# Mutating a nanobody against a UPF0033 domain-containing protein

The target was a UPF0033 domain-containing protein from Alphaproteobacteria.

Target sequence: MLGYPSKLDAEQLDLDLKGLKCPITILQTKKVLREMNVGELVKVQATDPATVRDFKLLCKTGGHKLLSSSDLDGVFTFVIKKGE

Starting nanobody, numbered sequentially along the chain: QVQLQESGGGLEQPGGSLRLSCATSGVSIIILSMGWYRQAPGKQRELVATFRYNGRPAYADFVEGRFTISRDNAKNTVYLQMNGLRPEDTAVYYCHAEVVDLRTQELYNYWGQGTQVTVSS

Backbone model:
């Protein structure tokens, strides 16, 4: 039996942080972003309300672009483009 | 309580194949990373294959394309497909995971008990 690595496709990663709280949410997102190529996208889902402010600050200070931010029934969804 | 359960080790001939599995059990947990390590007698534990934080697989140089890491996220299980086995692959293979307990929001590193892989010379 041969297995292949799990797919990461379409230049968009999915990162599920639902249930996690600060500071783990921001630390894990930083680790993921550090390993991404410039211009790649990550969609992040979270439930900690602090992520709204924290991810905005992370993108500003880290040179990433926060392309969208939404809230649906307490699940926050962010789309971040890896910057320099 | 979190436990990592390795399985799939055994005795093989050179050129043979084995598939290792590592299942994570526990409630109210999030797994942040998983990977495979090995330790041969008299040697230090060394990385074999891992999912990096961006989800892409990474392999030690000695793997030389022979092993493939894969996962089933629904089962919290990671696999290592080992092909082209050599006597120097003989070792105890360990699963490692970084896990968050959602009740405490604490990050822990867990190791499995290990599964023996033996490749006859």
């Amino acid at each position: 039996m041969l297995g292949y690595p799990s797919k990461l496709d379409a230049e968009q990663l999915d990162l599920d942080l639902k249930g996690l709280k600060c500071p783990i949410t921001i630390l894990q997102t930083k680790k993921v972003l550090r390993e991404m190529n410039v211009g790649e996208l990550v969609k992040v889902q979270a439930t900690d309300p602090a992520t709204v402010r924290d991810f905005k600050l992370l993108c500003k200070t880290g040179g990433h672009k926060l392309l969208s931010s939404s809230d649906l029934d307490g699940v926050f969804t962010f789309v971040i483009k890896k910057g320099e | 309580q979190v436990q990592l359960q390795e399985s799939g080790g055994g005795l093989e001939q050179p050129g043979g194949s084995l598939r290792l599995s590592c299942a994570t059990s526990g409630v109210s947990i999030i797994i942040l990373s998983m990977g495979w390590y090995r330790q041969a007698p008299g040697k230090q534990r060394e990385l074999v294959a891992t999912f990096r934080y961006n989800g892409r697989p990474a392999y030690a140089d000695f793997v030389e394309g022979r092993f493939t890491i894969s996962r089933d996220n629904a089962k919290n299980t990671v696999y290592l497909q080992m092909n082209g086995l050599r006597p120097e692959d003989t070792a105890v293979y360990y699963c490692h995971a970084e896990v968050v307990d959602l009740r405490t929001q604490e990050l822990y590193n867990y190791w499995g008990q290990g599964t023996q892989v033996t490749v006859s010379s």

All structures, and all effects on binding inferred from them, were computed rather than measured.

## 1. P57K

The first candidate changed P57, a CDR2 residue of the nanobody that made no consistent contact with the target. Computed binding went down sharply, and the complex could no longer be modelled reliably. Lost contacts could not explain this, but proline restricts the backbone and may have helped hold the loop in shape.

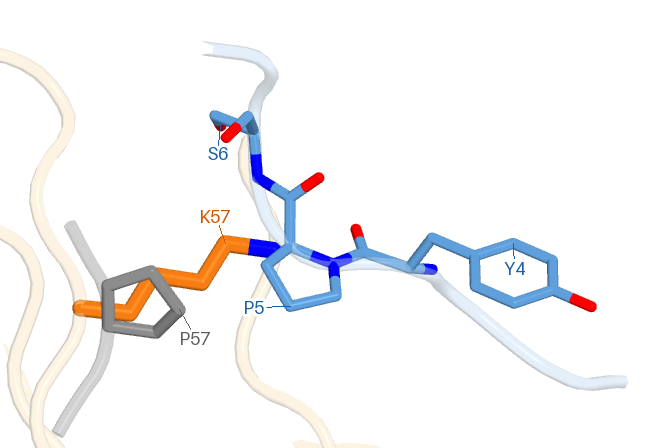
P57K overlaid on the earlier pose near target Y4, P5 and S6, with the old side chain gray, the new one orange and target residues blue. Only one of the repeated predictions is pictured each time, with dashes for its possible hydrogen bonds; the text follows the consensus of the predictions, so the two can differ.

## 2. L32F and R56L

In the starting design, L32 of CDR1 rested against target Q28 and hydrogen-bonded to it through its backbone, while R56 of CDR2 formed a salt bridge with target E40. Replacing both was strongly disfavored by the calculation, which found no dependable binding geometry. Leucine could not supply the charge, and phenylalanine may have been too bulky, but the two effects were not separated.

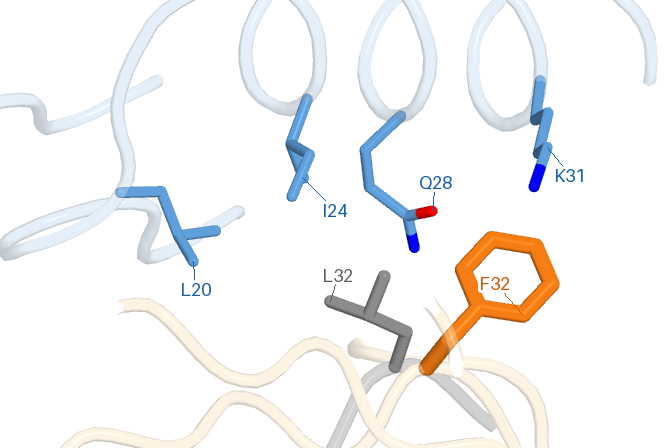
L32F overlaid on the earlier pose, with target L20, I24, Q28 and K31.

## 3. N54S, R56G and Q105D

Nanobody N54 lay against target E35 and hydrogen-bonded with it, and R56 paired with target E40. In CDR3, Q105 rested on target L20 and K21 and hydrogen-bonded to the backbone of G19 and K21. This candidate came out far behind in the prediction, its placement uncertain. Glycine removed a charge partner and aspartate shortened the reach of position 105, though no single mutation could be blamed.

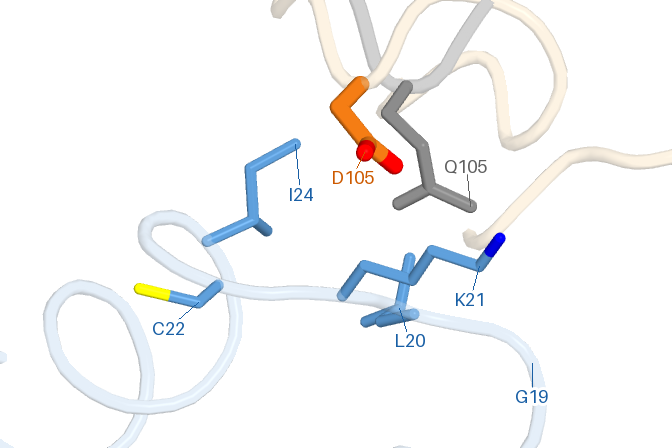
Q105D overlaid on the earlier pose, with target G19, L20 and K21.

## 4. Q105I

Here Q105, the nanobody's link to the backbone of target G19 and K21, was changed alone. The mutation was computed to be highly unfavorable, and no credible complex emerged. Isoleucine has no side-chain group that can form hydrogen bonds, which suggested that this site needed a polar group as well as packing.

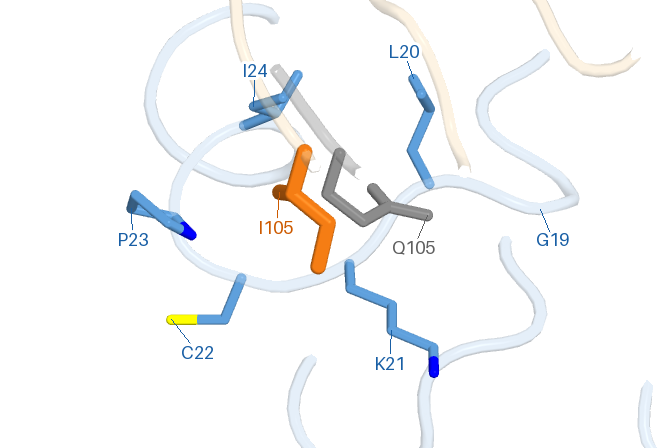
Q105I overlaid on the earlier pose, with target G19, L20, K21 and I24.

## 5. R52L

R52 in CDR2 lay against target E35 and formed a salt bridge with it. With leucine there, computed binding fell steeply and the nanobody's position became unclear. A shorter, wholly nonpolar side chain was probably a poor neighbor for the glutamate.

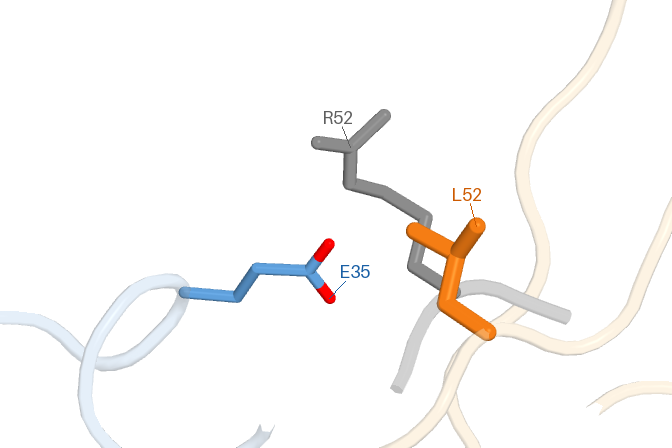
R52L overlaid on the earlier pose, beside target E35.

## 6. R56F

This candidate changed only nanobody R56, the salt-bridge partner of target E40. It finished far behind the starting design in the prediction and lacked a trustworthy pose. Phenylalanine offered bulk without positive charge or hydrogen-bond donors, so the lost pairing was a likely cause.

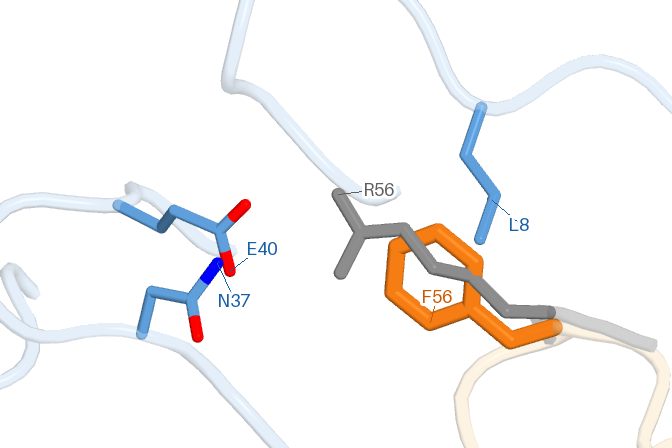
R56F overlaid on the earlier pose, with target L8, N37 and E40.

## 7. I30Y, I31V and N54S

In CDR1, I30 touched target L20 and I31 had no regular partner, while N54 in CDR2 hydrogen-bonded with target E35. Computed binding went up, and this became the best design so far.

Y30 kept the contact with L20, extended it to target D16 and hydrogen-bonded to the D16 backbone. Tyrosine suits such a site because its ring can cover a hydrophobic side chain while its hydroxyl reaches a polar group. V31 still had no regular partner, and S54 bonded to E35 through both backbone and side chain. Elsewhere in the nanobody, R56 gained a hydrogen bond to the E35 backbone and L32 lost its bond to target Q28. The tyrosine was a plausible contributor, but the gain belonged to the three mutations together, and all were carried forward.

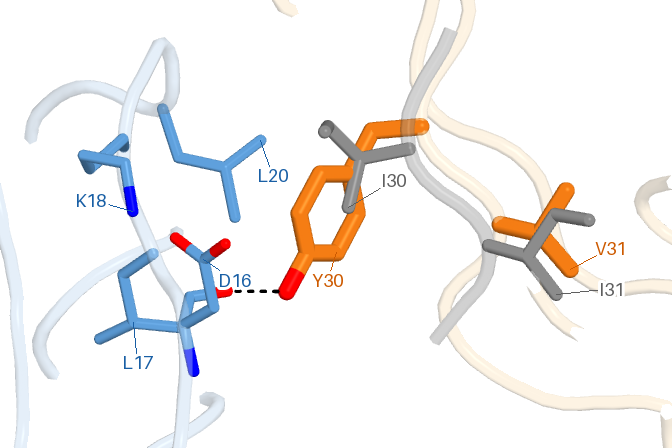
I30Y and I31V, with target D16, L17, K18 and L20.

## 8. S54K, R56Y and V100F

In the updated nanobody, S54 bonded to target E35, R56 engaged E35 and E40, and V100 of CDR3 sat against target L20 and I24. The calculation heavily disfavored these three replacements and could not place the nanobody convincingly. Lysine and phenylalanine may have crowded sites that had held small residues, and tyrosine could not form the salt bridge.

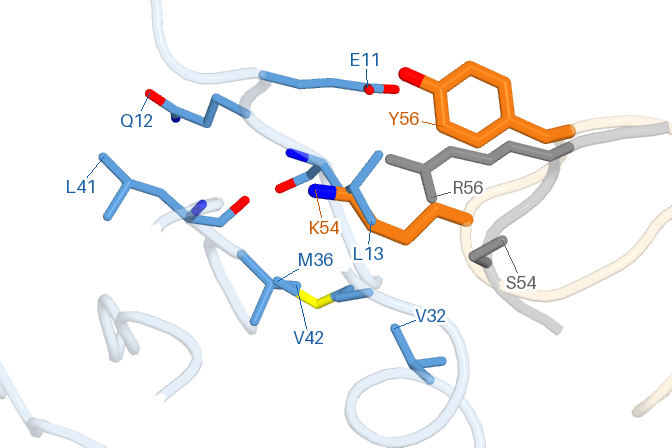
S54K and R56Y overlaid on the earlier pose, with target residues including L13, V32, M36 and L41.

## 9. R56G and V100I

This candidate removed the R56 side chain from target E35 and E40 and slightly enlarged V100, which touched target L20 and I24. The pair was computed to be very unfavorable, with no reliable arrangement of the two proteins. Because the arginine's interactions disappeared too, the result said little about isoleucine at position 100.

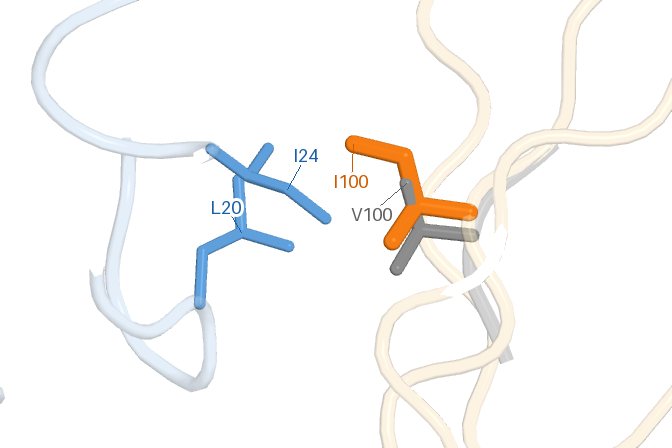
V100I overlaid on the earlier pose, with target L20 and I24.

## 10. R56G

R56G was then made alone, again at the nanobody residue that reached target E40 and the E35 backbone. Computed binding dropped a long way, and the pose was again uncertain. This mutation was therefore enough to account for the previous result. As both glycine and phenylalanine had fared poorly here, arginine's charge and hydrogen bonding probably mattered more than bulk.

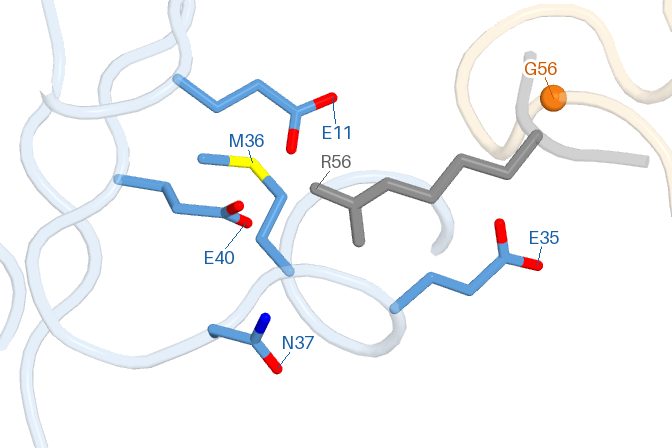
R56G overlaid on the earlier pose, with target E35, M36, N37 and E40.

## 11. L32I, S54H and Q105P

Nanobody L32 touched target Q28, S54 bonded to target E35, and Q105 bonded to the backbone of target G19 and K21. In the prediction, this combination trailed the best design so far by a wide margin and gave no well-defined complex. Proline could not reproduce glutamine's hydrogen bonds and may have distorted CDR3, although the other mutations could also have contributed.

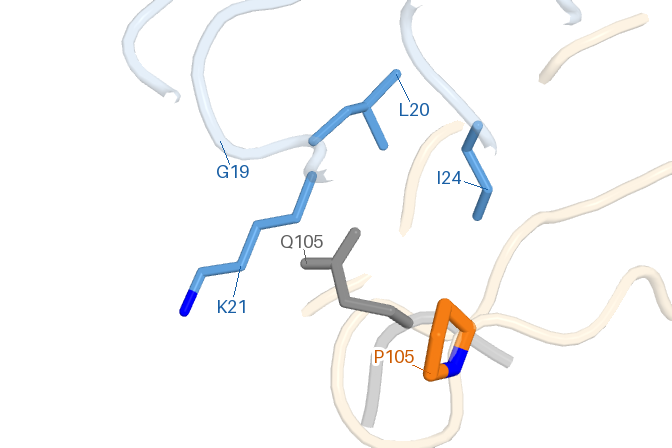
Q105P overlaid on the earlier pose, with target G19, L20, K21 and I24.

## 12. M34R, S54N and E98G

Neither M34 in CDR1 nor E98 in CDR3 touched the target consistently, whereas S54 bonded to target E35. The candidate was strongly disfavored by the calculation, and its binding geometry was unresolved. Asparagine had been accommodated at position 54 in the starting design, so suspicion fell on the other two mutations. They might have disturbed the nanobody's own structure, but the contacts gave no evidence for this.

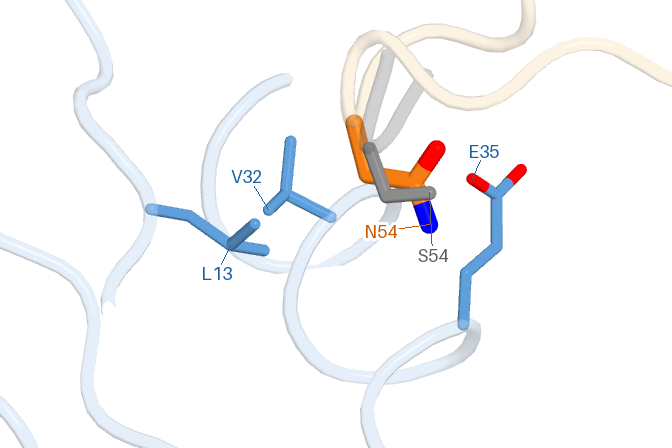
S54N overlaid on the earlier pose, with target L13, V32 and E35.

## 13. R52Y and Y53Q

By this stage nanobody R52 simply lay against target E35. Its neighbor Y53 covered target K31, V32 and E35 and hydrogen-bonded to E35 through its backbone. Computed binding went down, though less drastically than for the preceding candidates.

Y52 still touched E35. Q53 kept the backbone bond and added a hydrogen bond to target Q28, but the packing of the old ring was gone, and nanobody L102 lost contact with target L20. The new hydrogen bond apparently did not make up for the lost packing, although the two mutations were not tested separately.

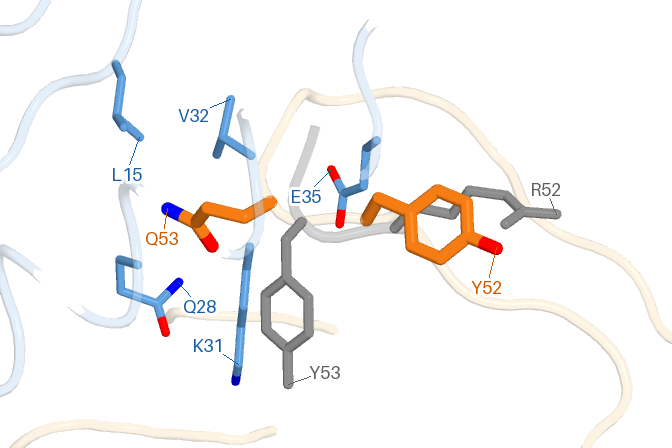
Y53Q and R52Y, with target Q28, K31, V32 and E35.

## 14. L32V and V100T

This candidate shortened nanobody L32, which rested on target Q28, and put a hydroxyl into position 100, which faced target L20 and I24. It came out far behind in the prediction. V32 only grazed Q28, T100 kept L20 but lost I24, and nanobody S54 no longer packed against target E35. Both sites probably needed close nonpolar contact, which valine was too short to give at one and threonine too polar to give at the other.

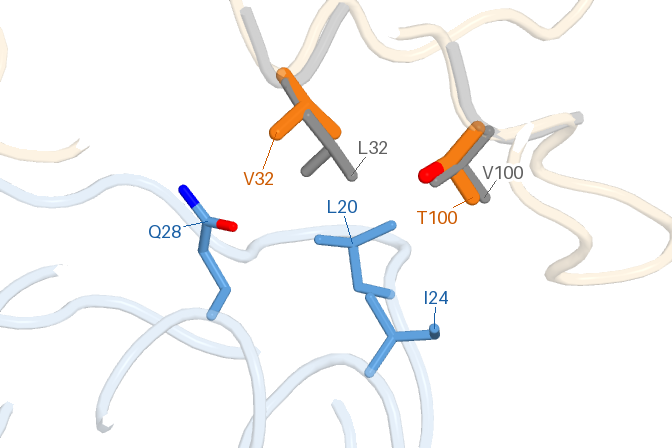
V100T and L32V, with target L20, I24 and Q28.

## 15. Y53I, L102S and Q105E

Nanobody Y53 lay across target K31, V32 and E35. In CDR3, L102 covered target G19 and L20, and Q105 bonded to the nearby target backbone. Changing all three was computed to be severely unfavorable and left the pose in doubt. Isoleucine and serine offered less packing surface, and glutamate, unlike glutamine, cannot normally donate a side-chain hydrogen bond. Any of these might have been responsible.

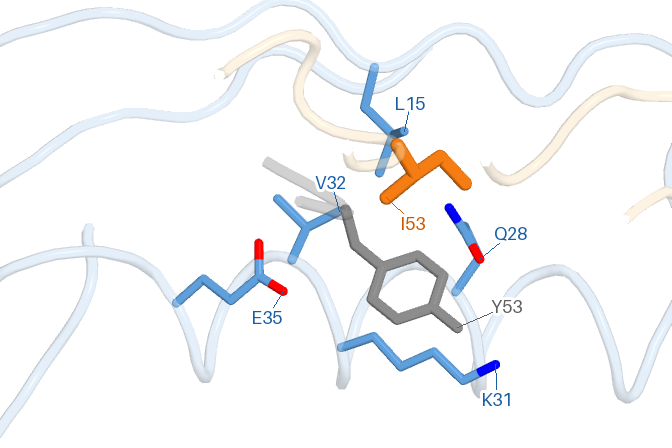
Y53I overlaid on the earlier pose, with target Q28, K31, V32 and E35.

## 16. L32F, R52Y and E98D

Before these mutations, nanobody L32 touched target Q28, R52 touched target E35, and E98 had no steady partner. Computed binding declined greatly, and the modelled complex was unreliable. Y52 had been compatible with a defined pose in candidate 13, whereas neither candidate carrying F32 had one. This hinted at crowding by phenylalanine without establishing it.

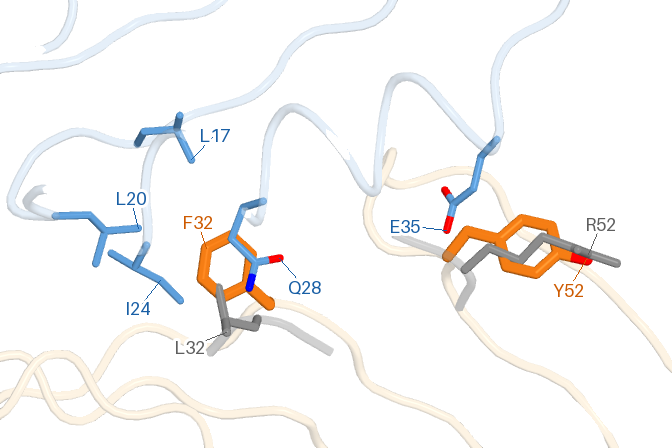
L32F and R52Y, with target L20, I24, Q28 and E35.

## 17. S28N

Nanobody S28, in CDR1, made no lasting contact with the target. Its replacement was favored by the calculation, and N28 was carried forward in the best design so far. The asparagine had no lasting contact either, and nanobody S54 stopped packing against target E35, so the contacts did not explain the gain. An effect on the shape of CDR1 was one possibility.

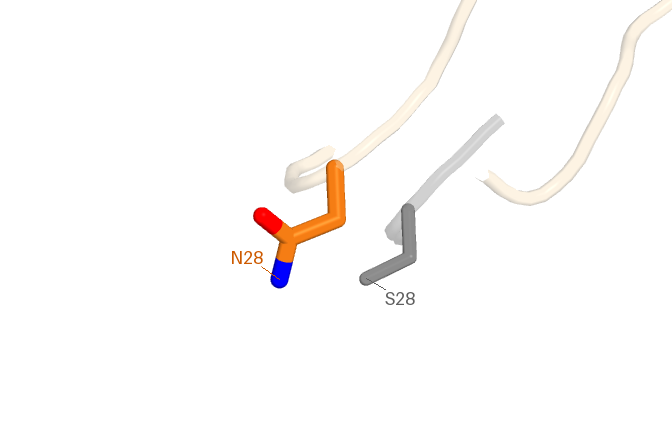
S28N, with no target residue close enough to be drawn.

## 18. L32I and R103S

Nanobody L32 rested on target Q28, while R103 in CDR3 had no regular target partner. This candidate came out ahead in the prediction, and both mutations were kept. I32 still packed on Q28, and S103 remained without a partner, so the contacts showed no clear cause. Isoleucine preserved leucine's size with different branching, and serine removed a positive charge from a loop that bound near target K21, but neither effect was isolated. The result did suggest that L32I had not been the main difficulty in candidate 11.

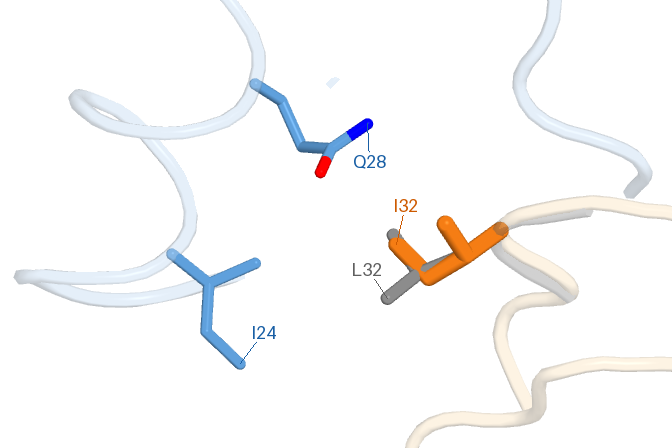
L32I, with target I24 and Q28.

## 19. S33G, R52F and S54N

In the best design so far, S33 of CDR1 touched target Y4, R52 only brushed target Y4 and E35, and S54 hydrogen-bonded to E35. The calculation disfavored this candidate by a large margin and gave no convincing complex. Glycine may have loosened CDR1 while giving up the Y4 contact, and phenylalanine placed a nonpolar ring near a glutamate. The individual contributions remained unknown.

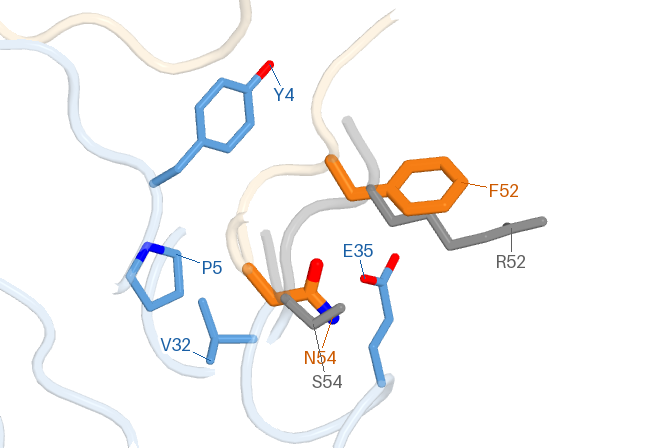
S54N and R52F overlaid on the earlier pose, with target Y4, P5, V32 and E35.

## The resulting design

Candidate 18 was the best overall, carrying S28N, I30Y, I31V, L32I, N54S and R103S. It came out far ahead of the starting nanobody in the prediction, and its interface was modelled with confidence.

Final sequence: QVQLQESGGGLEQPGGSLRLSCATSGVNIYVISMGWYRQAPGKQRELVATFRYSGRPAYADFVEGRFTISRDNAKNTVYLQMNGLRPEDTAVYYCHAEVVDLSTQELYNYWGQGTQVTVSS

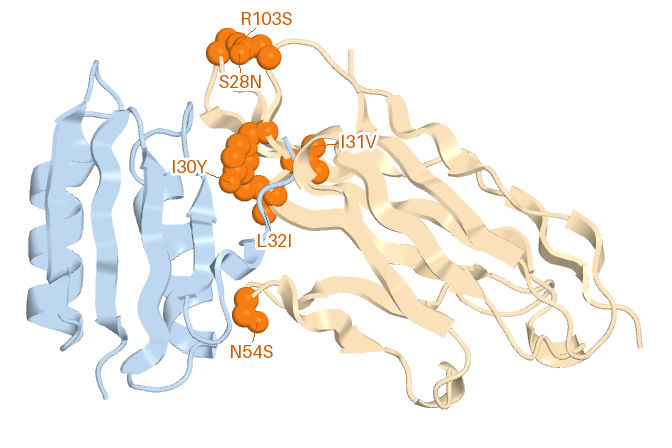
The final complex, with the target pale blue, the nanobody pale orange and side chains that differ from the start shown as orange spheres.

## What the predictions favored against this target

Around target L20, the predictions favored nonpolar packing combined with hydrogen bonds to the target backbone. Nanobody Y30 covered L17 and L20 and bonded to D16, V100 met L20 and I24, L102 covered G19 and L20, and Q105 bonded to G19 and K21. This pointed to an aromatic with a polar tip at position 30, aliphatic residues at 100 and 102, and a neutral amide at 105.

Along the target helix, the preferred residues were a medium-sized aliphatic at position 32 against Q28, tyrosine at 53 against K31 and E35, and a small polar residue at 54 bonding to E35. Arginine was best left at 52 and 56, and proline at 57. Replacing each alone was computed to be very unfavorable, although none was a steady contact in the final model.

That model also engaged the target's N-terminal stretch, M1 to P5, through nanobody Y30, V31, S33, M34 and F51 and framework residues R71, N73 and N76. These contacts combined packing, notably on target L2 and Y4, with backbone hydrogen bonds, and could not be credited to any one mutation.

The clearest changes to avoid were nonpolar residues at 52 and 105 and loss of the arginine at 56. On the weaker evidence of combined mutations, the predictions also discouraged a larger or smaller residue at 32, removal of the ring at 53, and polar residues at 100 and 102.